# A minibinder against a bacterial cupin domain

An arginine projects from a target loop near two tryptophans, placing a positive charge beside an aromatic surface. The target is an (S)-ureidoglycine aminohydrolase cupin domain-containing protein from Gammaproteobacteria, and the binder is a helical design of 89 residues. All structures and binding outcomes here are computed, and none is measured.

Target sequence: MPVTIDKVVAFSHHPLAPTASEPPPERRFEGTPKQGTANYFTDSTRQLDAGFWESEPGKWHAVSERNEFCYILEGHVRIADEQGNSKDFRKGDAFMIPYGFKGTWQILEFTKKYYVIFVPESR

Starting design: MSLIFVEDLTDEDFDKVAEEFIKEFPESNVKDKKDVKDYLRLAKQMYASGEGQNISAYVKQNGWPISEDDEVEILKIAEKVLKRRKRRQ

A model of the two together, with the target as the first chain:
Amino acid sequence: MPVTIDKVVAFSHHPLAPTASEPPPERRFEGTPKQGTANYFTDSTRQLDAGFWESEPGKWHAVSERNEFCYILEGHVRIADEQGNSKDFRKGDAFMIPYGFKGTWQILEFTKKYYVIFVPESR
Amino acid sequence: MSLIFVEDLTDEDFDKVAEEFIKEFPESNVKDKKDVKDYLRLAKQMYASGEGQNISAYVKQNGWPISEDDEVEILKIAEKVLKRRKRRQ
Repeated sequence: MPVTIDKVVAFSHHPLAPTASEPPPERRFEGTPKQGTANYFTDSTRQLDAGFWESEPGKWHAVSERNEFCYILEGHVRIADEQGNSKDFRKGDAFMIPYGFKGTWQILEFTKKYYVIFVPESR
Repeated sequence: MSLIFVEDLTDEDFDKVAEEFIKEFPESNVKDKKDVKDYLRLAKQMYASGEGQNISAYVKQNGWPISEDDEVEILKIAEKVLKRRKRRQ
């Protein structure tokens, strides 16, 4: 069955309303940020997702069980490792969080990003 | 219940959970072990990220054959499978 233009997904043409959520209490260090996710595409293997994410300021612990590309549309993100070394990302910045990274995400200003997430098969 | 236990699940655990769920719930629309294993993989990575993901909403939005009742039972089985493995270790 051919894959035609109707399968090409444009995030901007028919925007999805993000589904609201919050980080789990046991992972939060600061704040109770309201977060939203709108996932626009999942491939047929369910390994690849692409979409939109947003968050109020807050700080939480994350263990990356995936490879994630992020493109910051608005706001300010600080990513820190367990040794306390960090990088800051703002509007127009792109970065990858590789599988296995452990550390913290800190949202310093209301932030919006596009993401592409690849979840390797666990073996 | 907290989903913190999903961090400890392995691929072998996923396979056992899928097998047990399909056997225990023949009335469920979920007939493929892959659907259960994919759900568990999703739950593990979403919880671990701490980004405030809503697993049930994601599953619904993307047309997965996993109902909310299925999610509850899959996770109950997953916790039991993990506890059994830890007792053997």

Each variant is made from the incumbent, the best design so far, and compared with it. Changes carry forward only when a variant becomes the incumbent.

## 1. D38W/R41I

D38W/R41I greatly reduces predicted binding. In the incumbent's third helix, Asp38 forms a salt bridge with target Arg46, and Arg41 rests against target Val119. The variant has no reliable pose, so the lost charge pair is only a plausible cause.

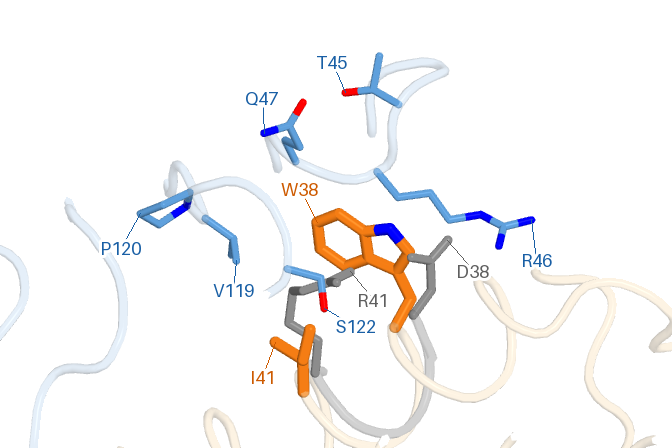
D38W/R41I near target Arg46 and Val119, with old side chains gray, new ones orange and target residues blue. Throughout, dashed lines are the polar contacts of just the one model drawn; the text goes by what most predictions agree on, which may be fewer bonds.

## 2. D38E/R41V/A57G

D38E/R41V/A57G is predicted to bind worse, and its placement is uncertain. Glutamate keeps the charge facing target Arg46 but lengthens its reach, valine shortens the side chain beside target Val119, and glycine removes a methyl group from against target Thr19. Valine and glycine may also weaken their helices.

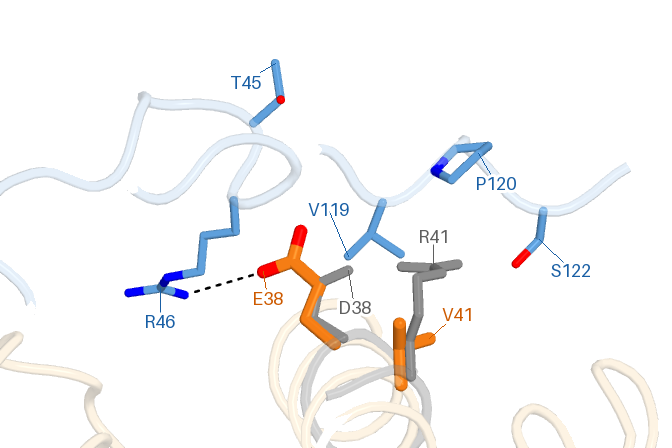
D38E/R41V beside target Arg46 and Val119.

## 3. Q45R/E51T

With Q45R/E51T, predicted binding is essentially unchanged. Binder Arg45 keeps glutamine's contact with target Val119 but loses those with Glu65 and Arg66. In the following binder loop, Thr51 still meets target Trp53 but gives up Trp60 and the salt bridges to Arg66 and Lys113. Those bridges appear dispensable in this combination.

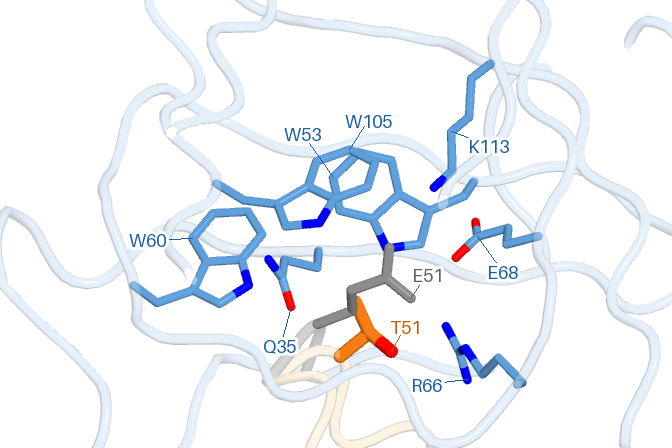
E51T among target Trp53, Trp60, Arg66 and Lys113.

## 4. E51V/Y58N

E51V/Y58N is inferior by the score. Binder Val51 only grazes the target tryptophans. In the fourth helix, Tyr58 lies against target Asn39 and Asp49 and hydrogen-bonds to Thr42 and Asp49, whereas asparagine scarcely reaches Asn39. Since the similarly sized Thr51 is tolerated in variant 3, the missing ring is a reasonable suspect.

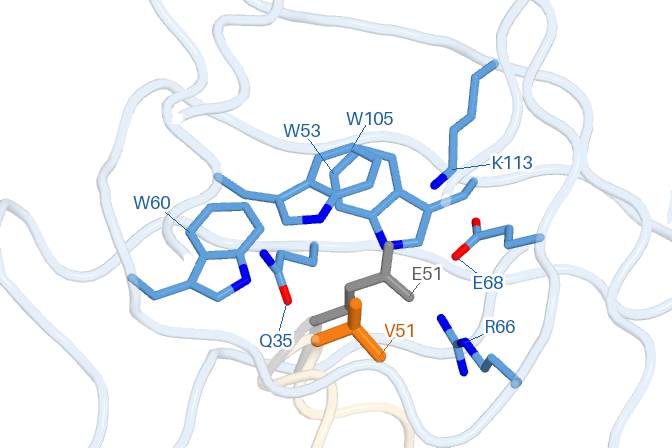
E51V facing target Trp53, Trp60 and Arg66.

## 5. I4E/D15E/Q61K

Predicted binding is sharply reduced for I4E/D15E/Q61K. In the incumbent, Ile4 brushes target Glu26, Asp15 has no lasting partner, and Gln61 hydrogen-bonds to target Thr19. A new acid near Glu26 might be repelled, but no dependable pose confirms this.

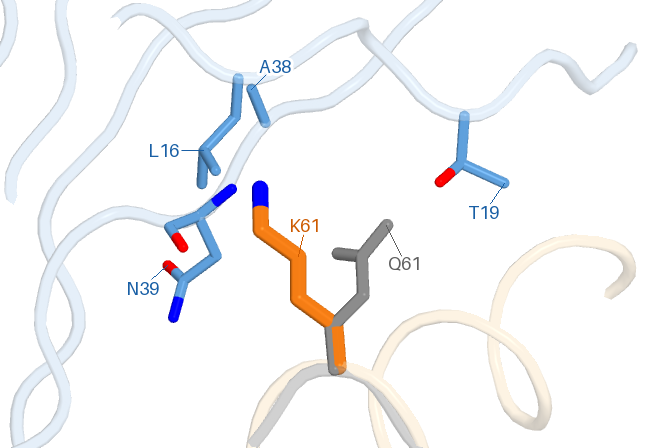
Q61K, overlaid on the incumbent's pose, near target Thr19 and Asn39.

## 6. E7K/R41H/N62D

E7K/R41H/N62D is far inferior by the score and cannot be placed with confidence. It reverses the charge paired with target Arg27, alters the side chain against Val119, and replaces the amide bonded to target Asn39 and Thr42 with an acid. Any of these could contribute.

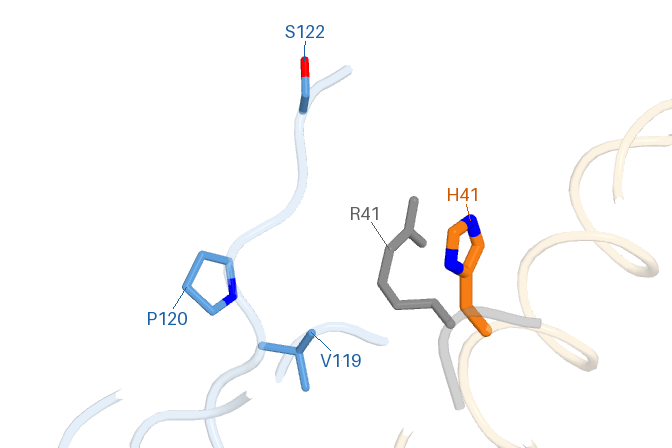
R41H beside target Val119, Pro120 and Ser122.

## 7. K34R/A57L

K34R/A57L leaves predicted binding about the same. Binder position 34 trades an unfavorable approach to target Arg46 for a salt bridge with Glu121, while Leu57 touches target Thr19 as alanine does. Lost hydrogen bonds from binder Asp11 and Gln61 may offset the new bridge.

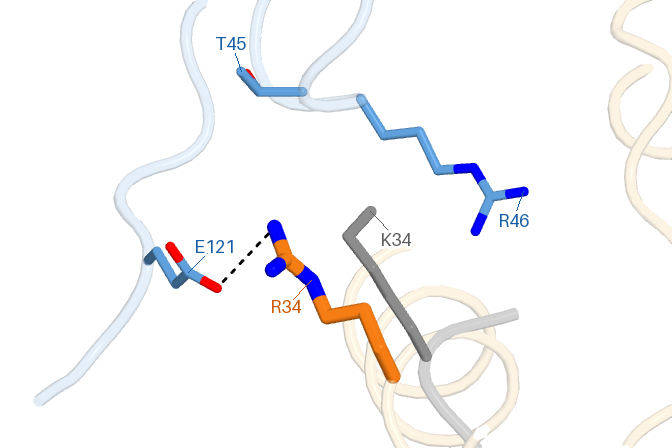
K34R near target Arg46 and Glu121.

## 8. A48G/Y58F

A48G/Y58F is predicted to bind better and becomes the incumbent. Near the end of the binder's third helix, Gly48 gives up packing against target Val63 but keeps their backbone hydrogen bond. Binder Phe58 stays against target Asn39 and Asp49 without tyrosine's hydrogen bonds, suggesting that the ring matters more than the hydroxyl. Binder Arg41 and Gln45 gain packing with target Glu121 and Arg66, respectively, perhaps because the helix settles differently. Neither change is tested alone.

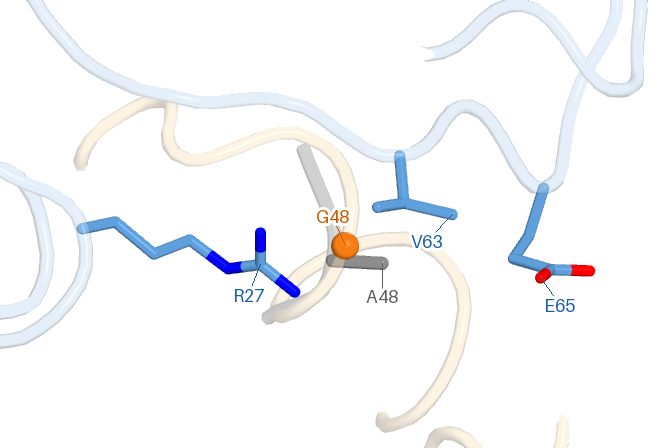
A48G beside target Arg27, Val63 and Glu65.

## 9. D38E/Y47E/E51D

D38E/Y47E/E51D is predicted to bind much worse, with no trustworthy pose. The incumbent's Tyr47 spreads across target Pro24, Glu26 and Arg27 and hydrogen-bonds to Glu26. Glutamate would replace that ring with a repelling charge, while the other changes alter the reach of two salt-bridging acids.

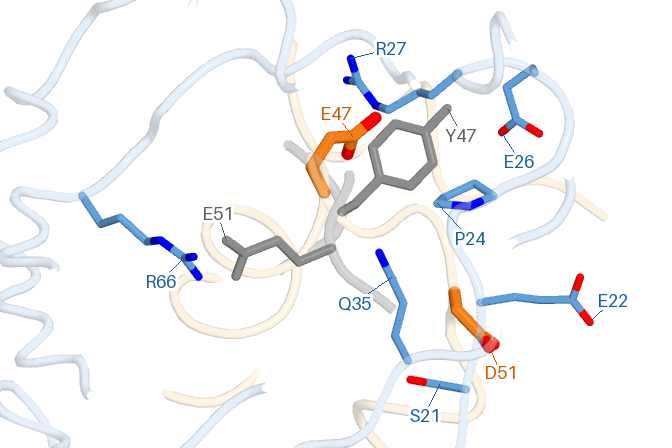
Y47E/E51D, overlaid on the incumbent's pose, near target Pro24, Glu26, Arg27 and Arg66.

## 10. D38E/S49A/E51N

For D38E/S49A/E51N, predicted binding is greatly reduced and the pose is unresolved. Binder Asn51 lacks the charge to pair with target Arg66 and Lys113, and the acid facing target Arg46 is again lengthened. Binder Ser49 bonds to target Trp60 through its backbone, which alanine could in principle also do.

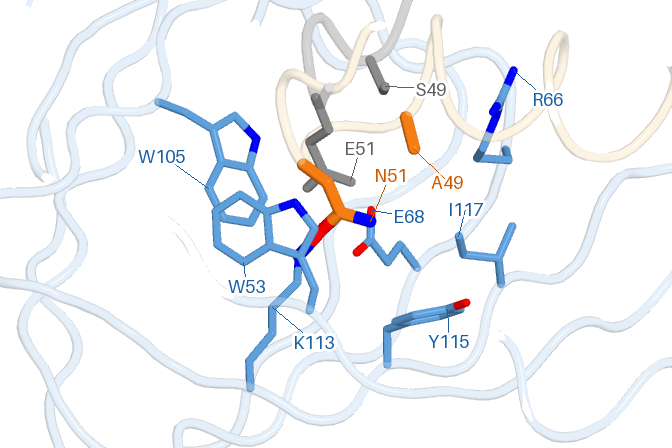
S49A/E51N near target Trp53, Arg66 and Lys113.

## 11. Q45R/G48S/I55V

Q45R/G48S/I55V is inferior by the score. Binder Arg45 gains a salt bridge to target Asp49, but brings positive charge near Arg66 where glutamine offers a hydrogen bond. That may outweigh the added contacts of binder Ser48 with target Arg27 and Val63, although Q45R is tolerated in variant 3. Binder position 55 has no regular target partner either way.

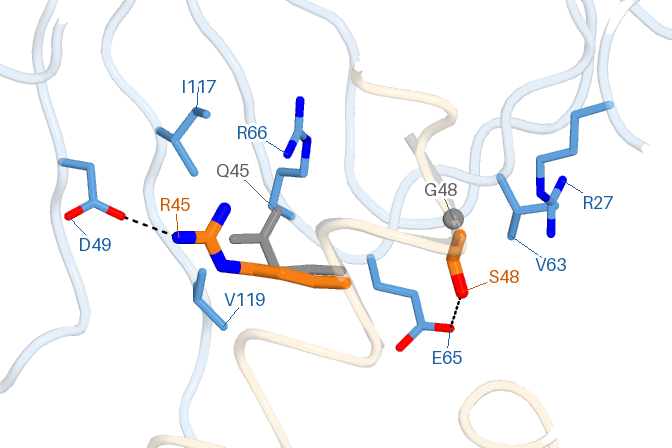
Q45R/G48S among target Arg27, Asp49, Val63 and Arg66.

## 12. K37R/M46K/A57Y

K37R/M46K/A57Y improves predicted binding, and all three changes carry forward. Binder Tyr57 keeps the contact with target Thr19 and extends to Asn39, packing against it and hydrogen-bonding to its backbone. A ring with a polar tip plausibly suits this strand surface. Binder Arg37 makes no persistent contact, and Lys46 approaches the like-charged target Arg66.

Elsewhere, binder Ser49 switches its hydrogen bonding from target Trp60 to Arg66, and binder Asn54 gains a bond to target Thr37. The gain cannot be assigned to tyrosine alone.

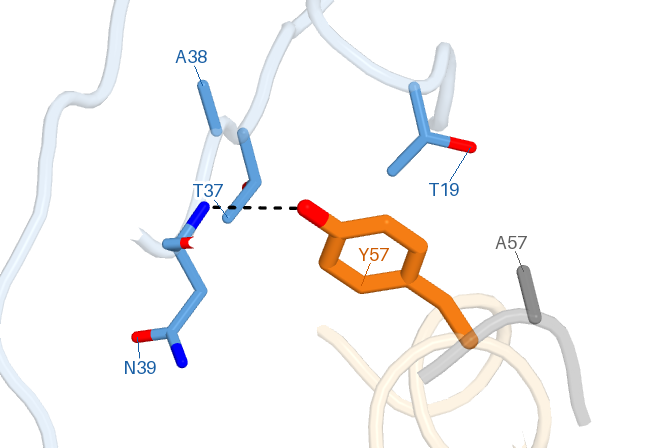
A57Y near target Thr19, Thr37 and Asn39.

## 13. G48R/F58H

By the score, G48R/F58H is far inferior. Binder Arg48 forms a salt bridge with target Glu65 but approaches Arg27, and binder Lys44 and Gln45 lose their packing against Glu65. Binder His58 only skims the surface where phenylalanine covers target Thr37, Asn39 and Asp49. Crowding at one site and poorer packing at the other could both count.

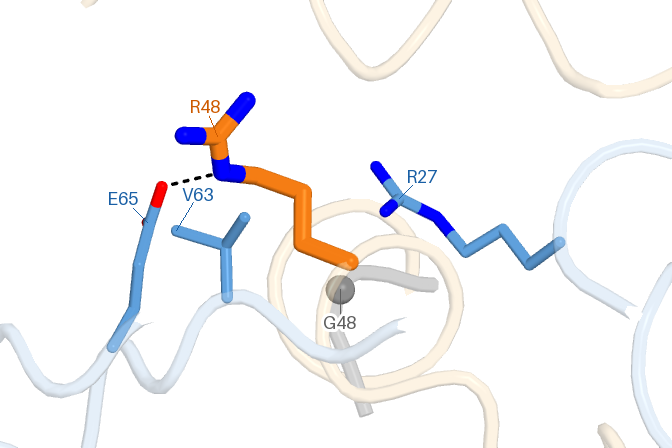
G48R beside target Arg27, Val63 and Glu65.

## 14. Q53H/S67T/E71D

Q53H/S67T/E71D is predicted to bind worse. In the binder loop, Gln53 contacts target Ser21 and bonds to the Glu22 backbone, whereas histidine only brushes Pro24. Binder Asn54 and Phe58 also lose contact with target Thr37. Binder positions 67 and 71 have no stable target contacts, so any effect from them is probably indirect.

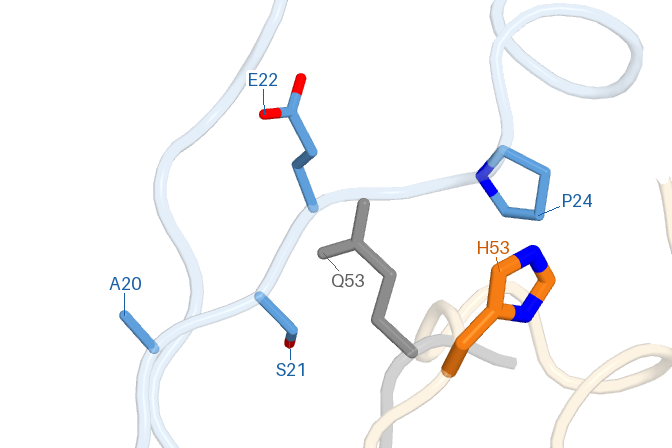
Q53H near target Ser21, Glu22 and Pro24.

## 15. S2D/S49Y

S2D/S49Y strongly reduces predicted binding. Binder Tyr49 adds packing with target Ala62, Arg66 and Trp105 and hydrogen bonds to Glu68 and Trp105. However, binder Asp2 puts an acid beside target Glu26, and binder Tyr47 loses its packing against target Arg27. Repulsion or excess bulk may cost more than the new contacts return.

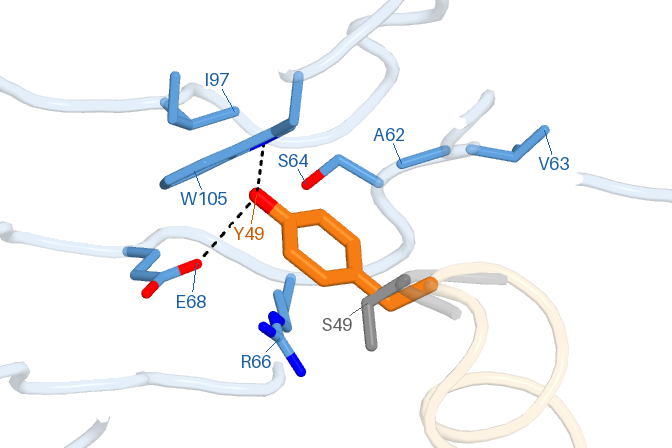
S49Y among target Ala62, Arg66, Glu68 and Trp105.

## 16. S49V/E51K

S49V/E51K is predicted to bind far worse and finds no convincing pose. Both original binder residues engage target Arg66, Ser49 by a hydrogen bond and Glu51 by a salt bridge. Removing the hydroxyl and reversing the charge probably makes a poor match for that arginine.

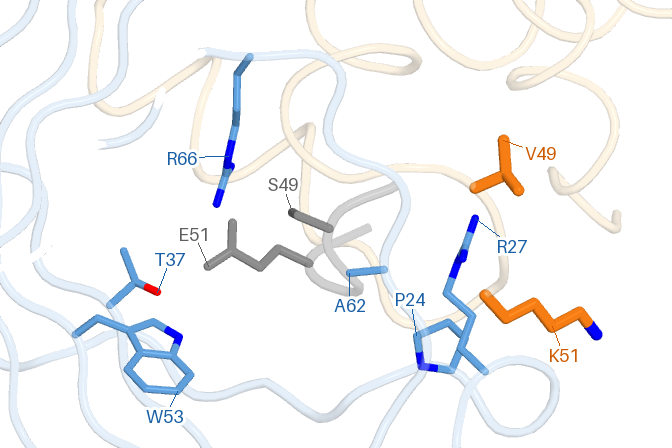
S49V/E51K, overlaid on the incumbent's pose, near target Trp53, Ala62 and Arg66.

## 17. E7I/K46R/S49G

With E7I/K46R/S49G, predicted binding is reduced. Binder Ile7 loses the salt bridge to target Arg27, and binder position 46 remains positive beside target Arg66. Binder Gly49 exchanges serine's bond to Arg66 for a backbone bond to target Trp60. Binder Gln53 also releases target Ser21 and Glu22, possibly because glycine loosens the adjoining loop.

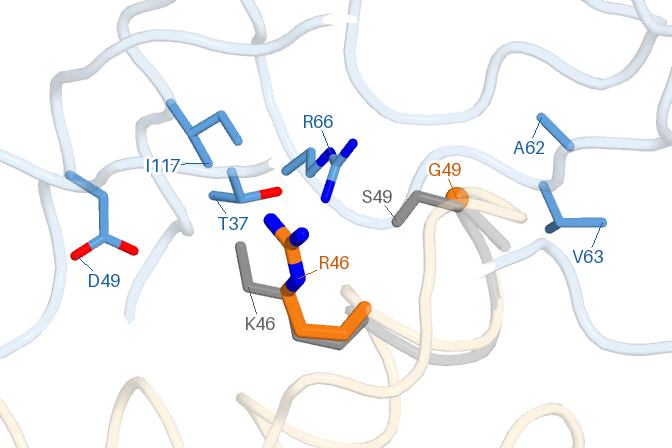
K46R/S49G near target Asp49, Ala62 and Arg66.

## 18. E7L/Q53H

E7L/Q53H is superior by the score and takes over as incumbent. Binder Leu7 gives up the salt bridge to target Arg27, which now bonds to the backbone of binder Gly48. Binder His53 packs against target Pro24, a favorable ring-on-ring pairing, while binder Ser49 and Glu51 regain a backbone bond to target Trp60 and packing with Trp53, respectively. Some contacts with target Thr19, Thr37 and Arg66 disappear.

Freeing Arg27 may help the loop settle. Yet Q53H occurs in variant 14, and the same bridge is lost in variant 17, so any benefit seems to depend on the combination.

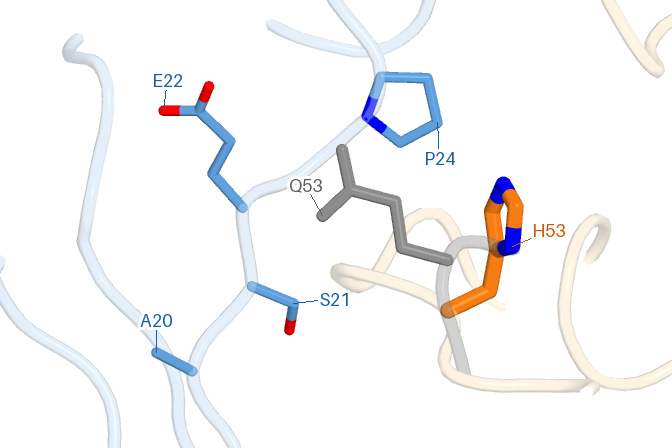
Q53H alongside target Ser21, Glu22 and Pro24.

## 19. S49T/E51A/Q61V

S49T/E51A/Q61V is predicted to bind worse. Binder Thr49 keeps the backbone bond to target Trp60 and adds packing with Arg66. Binder Ala51 retains Trp60 but loses target Trp53 and both salt bridges, and binder Val61 cannot reproduce glutamine's hydrogen bonds to target Asn39. The lost polar contacts are a likely cause.

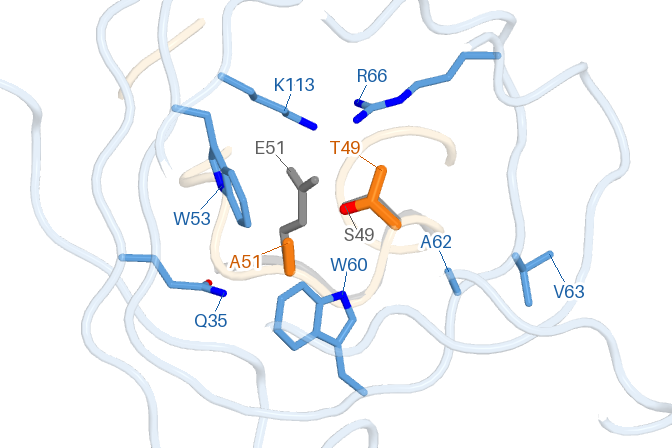
S49T/E51A among target Trp53, Trp60, Arg66 and Lys113.

## The final design

Variant 18 is the best overall and is predicted to bind far better than the start. It carries E7L/K37R/M46K/A48G/Q53H/A57Y/Y58F, and its interface is modelled with confidence.

Final sequence: MSLIFVLDLTDEDFDKVAEEFIKEFPESNVKDKKDVRDYLRLAKQKYGSGEGHNISYFVKQNGWPISEDDEVEILKIAEKVLKRRKRRQ

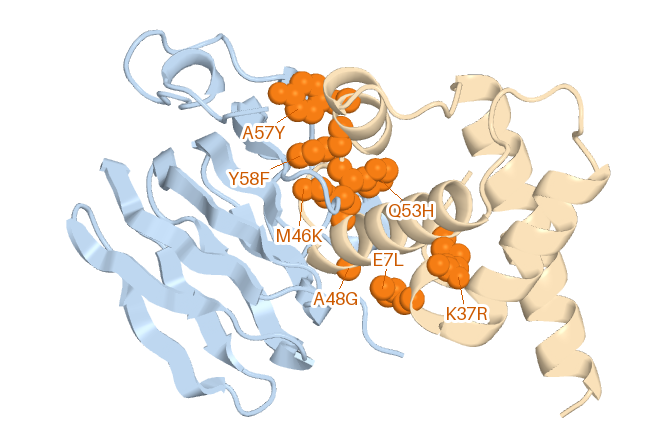
The final complex, with the target pale blue, the binder pale orange and side chains that differ from the start as orange spheres.

## What this target wants

The predictions favor an interface carried by the binder's third helix, the following loop and the fourth helix. Because changes come in groups, preferences at single positions remain inferences.

In the third helix, they favor Asp35 and Asp38 opposite target Arg46, Arg41 against target Val119, the Gln45 amide at target Arg66, and the Tyr47 ring over target Pro24 and Arg27. Small residues suit binder positions 48 and 49, which bond through their backbones. In the loop, Glu51 matches the target's tryptophans, Arg66 and Lys113, though threonine is tolerated in one combination. His53 suits target Pro24 when accompanied by binder Leu7. In the fourth helix, Tyr57 and Phe58 supply aromatic rings around target Asn39, while the amides of Gln61 and Asn62 bond to target Asn39 and Thr42.

The predictions disfavor combinations that put acids near target Glu26, bulky side chains at binder positions 48 or 49, lysine at 51, or smaller polar residues at 58. Replacing binder Asp38 or Arg41 is also best avoided, since every variant that does so lacks a reliable modelled pose.